# Side-chain substitutions in a minibinder against DinB

The binding site on the damage-inducible protein DinB from Bacillales mixes phenylalanines, methionines and prolines with histidines, threonines and amide side chains, spread over helices, strands and loops. A binder must cover the nonpolar surface without leaving buried polar groups short of hydrogen-bond partners.

Target sequence: MKKVEEYIQEWLRHRLVLQDLVALIPDEHIGFKPWENAMPMGTLITHIVTSTDMFVKTVKNGMFTPPAKINPCETMEEIGNVVRQLTEETRENLNSINDEQLEKEIEFNGFIGTGRLWLASAKDHEIHHKGQLFTYARMVGVENLPFMMKQPPKKQ

Starting design, a 75-residue helical minibinder: QTIAQQILAMAESLADILADYYGVDASEVIRELEANPDDEDLARKVWKKLIKIYYVFLFGDDLYGREYARRVRRQ

All structures and binding outcomes described here came from computation, and none was measured. Each mutant was made from the current lead, meaning the best design up to that point, and compared with it.

## Helix 1 and the rim of the interface

The Tyr21 to Gln mutant was set against the starting design, and its predicted binding was judged better. On binder helix 1, the tyrosine had only grazed target Thr43, Thr46, Thr50 and Ile70, whereas the glutamine formed a hydrogen bond to Thr50. Binder Asp62 also gained contact with target Met39. A flexible amide probably suited this cluster of hydroxyl groups better than a bulky ring did. The mutant became the current lead.

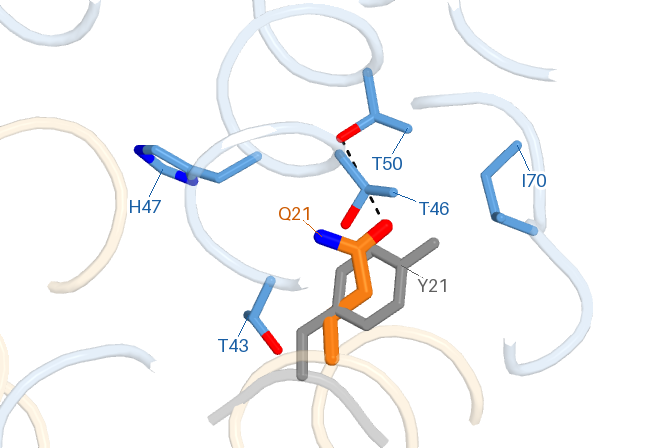
Tyr21 to Gln near target Thr43, Thr46, His47, Thr50 and Ile70, with the old side chain in gray, the new one in orange and target residues in blue. The close-ups each come from a single predicted structure, whose polar contacts are dashed; the text follows the consensus of the predictions, so the two can differ.

With Asp16 changed to Ala, modelled binding paralleled that of the current lead. The helix 1 aspartate had formed a salt bridge with target Lys69, which alanine scarcely reached, and binder Ile17 lost its contact with that lysine too. Exposed ion pairs often contribute little because water competes for both charges, which may apply here. Asp16 was retained.

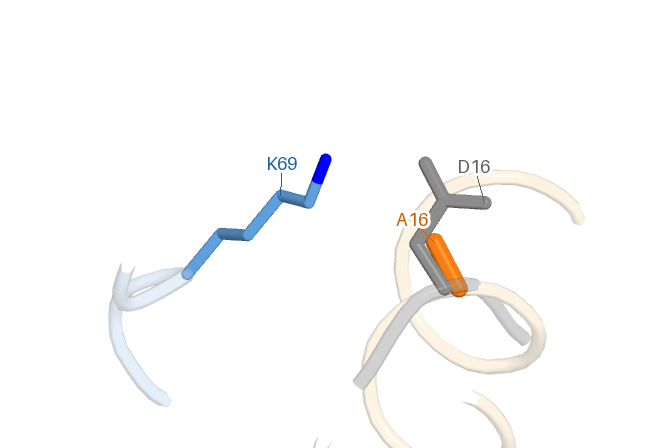
Asp16 to Ala beside target Lys69.

For Arg66 to Leu, the prediction was a neutral change. In the current lead this helix 4 arginine only brushed target Asn37, so there was apparently little to lose. Leucine made no lasting contact, and binder Asp16 no longer rested against target Lys69. The substitution was not kept.

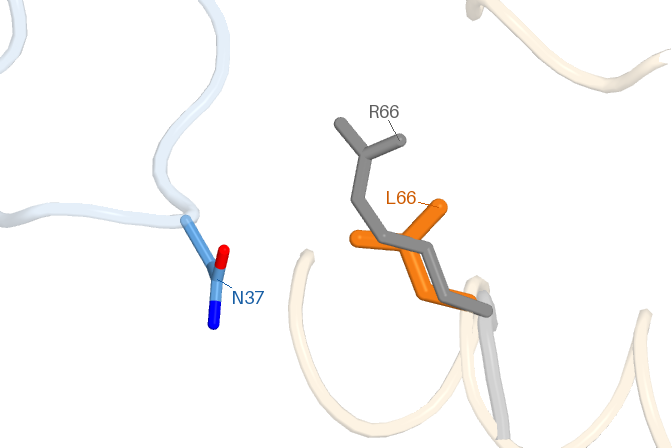
Arg66 to Leu with target Asn37.

The Ser13 to Met mutant was judged equivalent to the current lead in computed binding. Serine, on helix 1, had marginal contact with target Lys69, while the longer methionine lay against target Pro66. This added nonpolar contact brought no evident benefit, and Ser13 stayed.

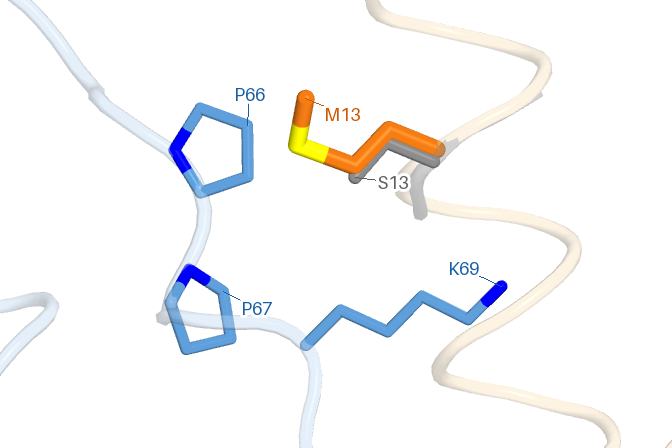
Ser13 to Met alongside target Pro66, Pro67 and Lys69.

The Asp16 to Gln mutant was predicted to bind on a par with the current lead. Glutamine kept the contact with target Lys69 but gave up the salt bridge, and binder Gln21 gained a hydrogen bond to target Thr46. Together with the alanine result, this suggested that the charge at position 16 was dispensable. The lead was unchanged.

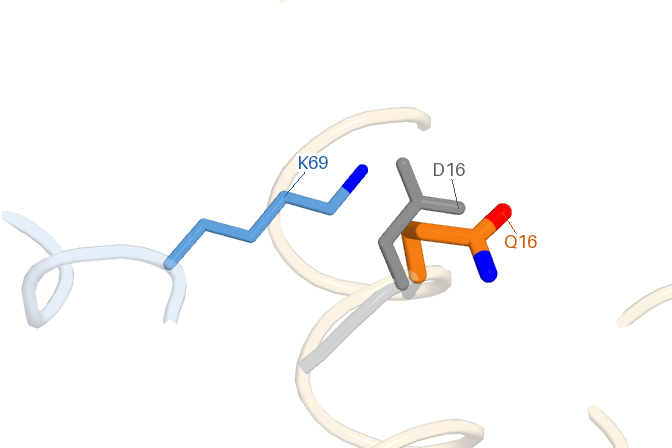
Asp16 to Gln beside target Lys69.

Lys52 to Tyr, combined with Arg66 to Gly, amounted to a neutral change in the model. At position 52 on helix 3, both side chains merely skimmed target Asn109, and Gly66 lost the arginine's faint contact with target Asn37. Binder Leu63 gained contact with target Met39, while binder Asp62 lost a hydrogen bond to that residue's backbone. Both substituted positions appeared peripheral, and neither change was carried forward.

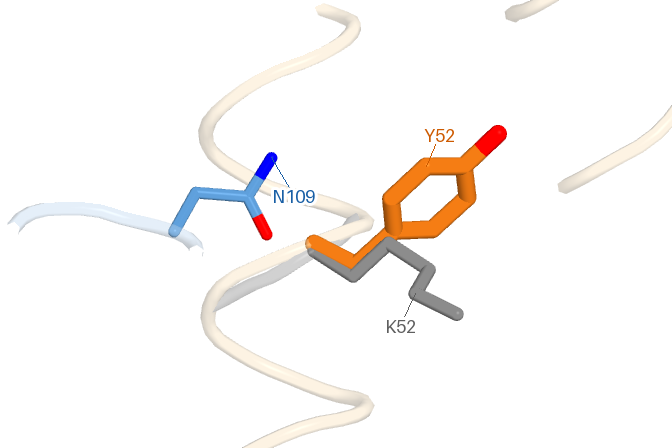
Lys52 to Tyr next to target Asn109.

## Helix 3, its neighbours and the nonpolar surface

The Gly60 to Ser mutant was compared with the current lead and predicted to bind better. In the loop after helix 3, glycine had made no persistent contact with the target, and serine came only lightly against target Met39 and His129. These contacts did not explain the gain. Serine allows fewer backbone conformations than glycine, so it may have steadied the loop. This mutant became the current lead.

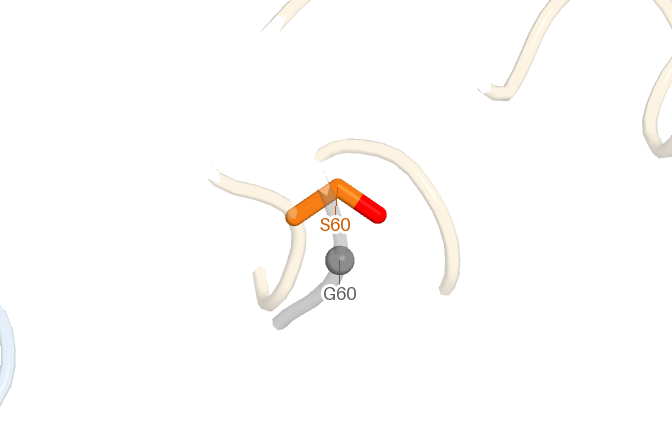
Gly60 to Ser, with no target residue near enough to be drawn.

The Leu58 to Ser mutant underperformed the current lead in predicted binding. Near the end of helix 3, leucine had nestled among target Ser51, Met54, Phe55, Phe108 and His125, with its backbone hydrogen-bonded to His125. Serine made only a backbone hydrogen bond to target His47. New contacts elsewhere, including those of binder Phe59 with target Ser51 and Met54, did not compensate. A small polar side chain presumably left this largely hydrophobic pocket underfilled, and Leu58 was kept.

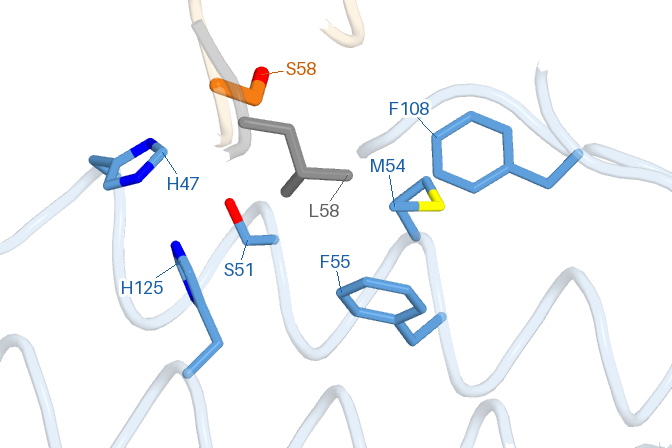
Leu58 to Ser among target His47, Ser51, Met54, Phe55, Phe108 and His125.

For Ile17 to Val together with Phe59 to Tyr, the computed result was an improvement. On helix 1, valine preserved the isoleucine's contacts with target Pro67 and Lys69, and nearby binder Leu14 gained contact with target Phe64. On helix 3, Phe59 had leaned on target Phe55, whereas tyrosine lay only loosely by Phe55, Trp118 and Ser121. The smaller valine may have let helix 1 settle, or tyrosine may have suited a partly exposed position, but neither substitution was tested alone. Both passed into the current lead.

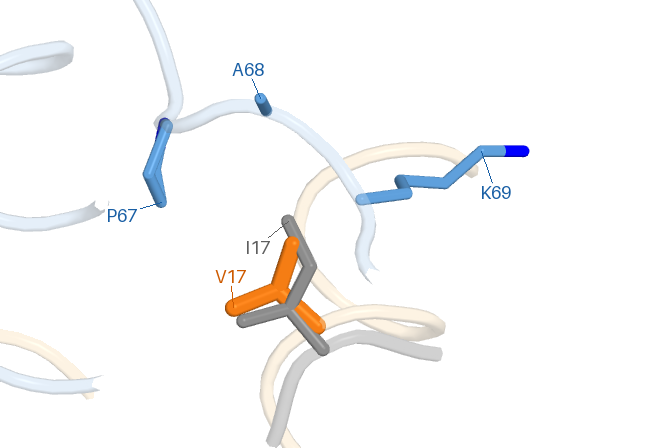
Ile17 to Val beside target Pro67, Ala68 and Lys69.

A mutant carrying Tyr54 to Arg and Tyr55 to Arg was judged far worse than the current lead in predicted binding. From helix 3, Tyr54 had covered target Met54, Phe64, Pro67 and Phe108, and Tyr55 had covered target Phe108, Asn109 and Phe111. The mutant could not be placed reliably on the target, so its contacts were unknown. Two adjacent positive charges were probably a poor replacement for aromatic rings on so nonpolar a surface, although their separate effects were unresolved. Both tyrosines were retained.

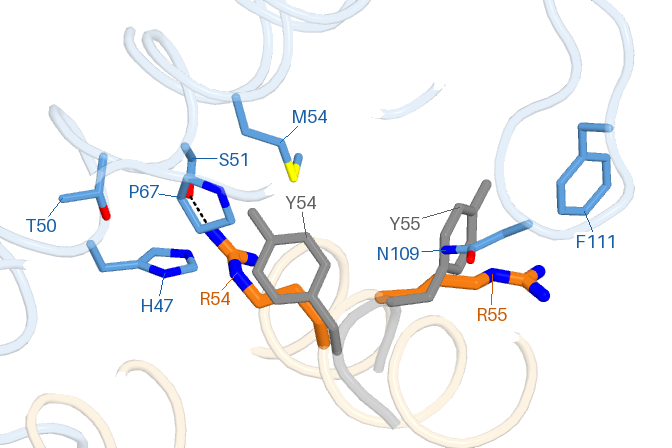
Tyr54 to Arg and Tyr55 to Arg with target His47, Thr50, Ser51, Met54, Pro67, Asn109 and Phe111.

With Ile51 changed to Glu and Tyr59 returned to Phe, modelled binding fell short of the current lead. The helix 3 glutamate kept the isoleucine's contacts with target Phe64, Phe108 and Asn109 and added a hydrogen bond to the Asn109 backbone, while Phe59 again met target Phe55. Binder Lys48 gained a salt bridge with target Glu107, and binder Asp61 a hydrogen bond to target Gln132. The cost of stripping water from a carboxylate between aromatic rings may have outweighed these additions, though losing Tyr59 could also have contributed. The pair was dropped.

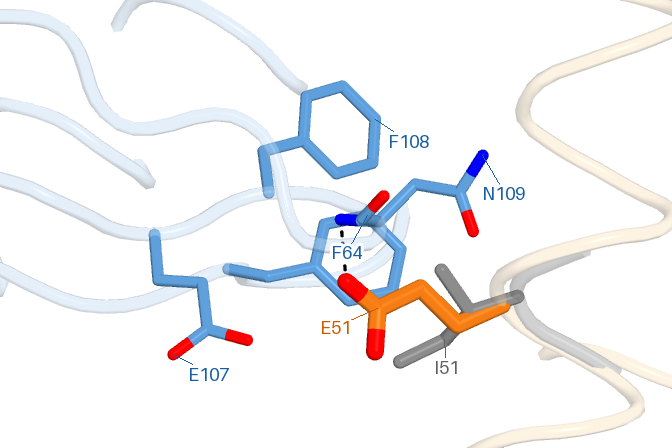
Ile51 to Glu near target Phe64, Glu107, Phe108 and Asn109.

## The binder loop and the end of helix 3

Asp61 to Ser was a predicted setback. The loop aspartate had contacted target His128 and Gln132 and formed a hydrogen bond to His128. Serine still touched His128 and kept a backbone hydrogen bond to Gln132, but lost the bond to the histidine. Hydrogen bonds from binder Gln21, Leu58 and Leu63 to the target also disappeared, suggesting that the longer carboxylate side chain helped hold the wider interface in register. Asp61 stayed.

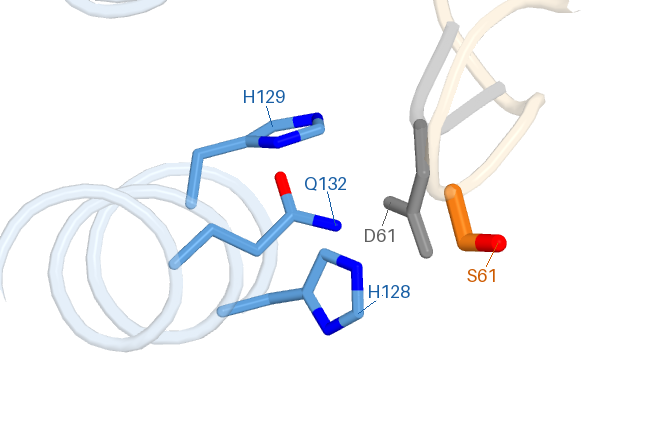
Asp61 to Ser beside target His128, His129 and Gln132.

The Asp62 to His mutant was weighed against the current lead, and its computed binding was worse. Aspartate had rested on target Trp35, whereas histidine found no stable partner. Binder Leu63 gained contact with target Asn37 but lost its backbone hydrogen bond there, and the backbones of binder Leu58 and Asp61 lost their bonds to target His47 and Gln132, respectively. The larger ring may have shifted the loop, and it was not adopted.

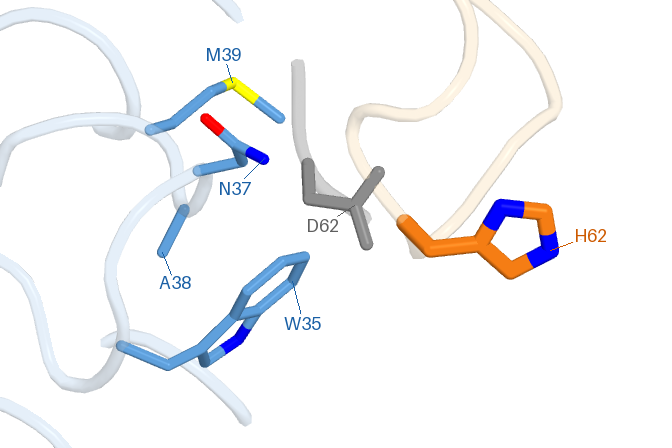
Asp62 to His with target Trp35, Asn37, Ala38 and Met39.

The Leu58 to Val mutant trailed the current lead by a wide margin in predicted binding. Valine gave up the leucine's pocket contacts and only grazed target Met39 and His47. Binder Tyr59 moved against target His47 and Ser51, while binder Asp61 lost its hydrogen bonds to target His128 and Gln132. Since serine and valine both fared poorly, the pocket appeared to need the reach and shape of leucine, with hydrophobicity alone insufficient. Leu58 remained.

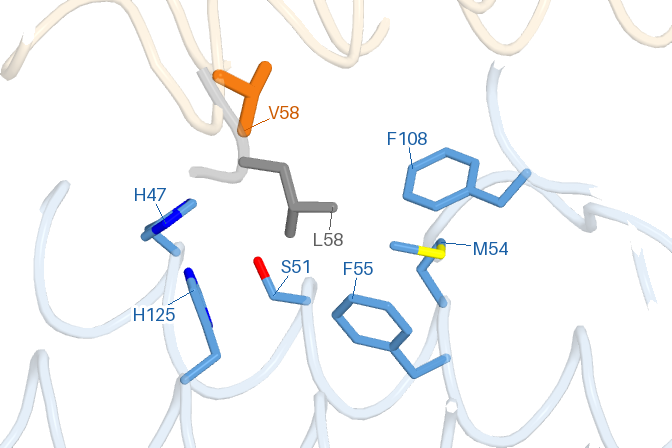
Leu58 to Val among target His47, Ser51, Met54, Phe55, Phe108 and His125.

## Positions behind and beside the contact face

For Val46 to Ile, the modelled outcome was neutral. Neither side chain at this helix 3 position engaged the target consistently, so the extra methylene probably had little bearing on the interface. The current lead kept valine.

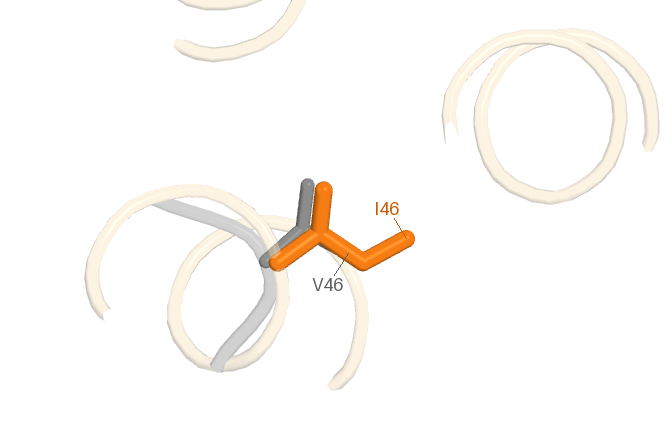
Val46 to Ile, with no target residue close enough to appear.

The mutant combining Leu14 to Tyr with Ser60 to His was predicted to bind far worse than the current lead. On helix 1, leucine had contacted target Phe64 and Pro66, whereas tyrosine lay on Pro66 and Pro67, and binder Val17 lost its own contact with Pro67. In the loop, histidine lost the serine's light contacts with target Met39, His47 and His129. Binder Asp62 gained interactions with target Trp35, Asn37 and Ala38, but backbone hydrogen bonds from binder Leu58 and Asp61 to target His47 and Gln132 were lost. Either larger side chain could have displaced the binder, and neither was kept.

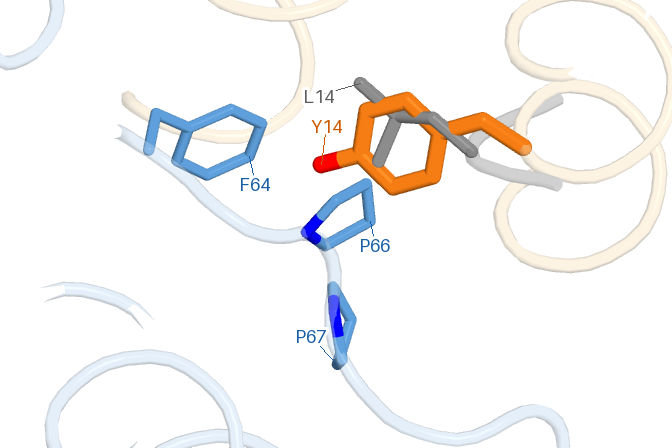
Leu14 to Tyr near target Phe64, Pro66 and Pro67.

## The interface as a whole

The best design overall carried Ile17 to Val, Tyr21 to Gln, Phe59 to Tyr and Gly60 to Ser. It was predicted to bind far better than the starting design, and its interface was modelled with confidence.

Final sequence: QTIAQQILAMAESLADVLADQYGVDASEVIRELEANPDDEDLARKVWKKLIKIYYVFLYSDDLYGREYARRVRRQ

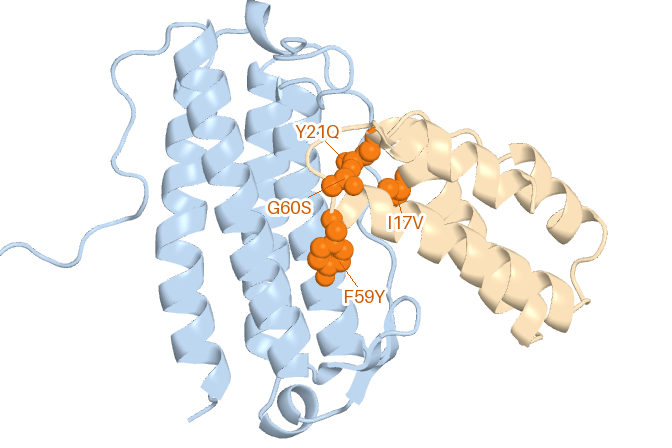
The final complex, with the target in pale blue, the binder in pale orange and the side chains that differ from the start as orange spheres.

The predictions favored a hydrophobic face on binder helix 3, with Leu58 filling the pocket beside target Met54, Phe55 and Phe108, and with Ile51, Tyr54 and Tyr55 covering the adjoining aromatic surface. Evidence for the latter three came only from double substitutions. Binder Leu14, Val17 and the untested Trp47 extended this face along the target loop from Phe64 to Lys69.

Around that core, the predictions favored an amide at binder position 21 for target Thr46 and Thr50, a small serine at 60, and aspartates at 61 and 62 facing target His128 and Trp35, respectively. Val17 and Tyr59 were favored as a pair, while the substitutions tried at binder positions 13, 16, 46, 52 and 66 made little difference. The predictions argued against shortening Leu58 or replacing either loop aspartate and, less certainly, against placing charges on the nonpolar face or adding bulk at positions 14 and 60.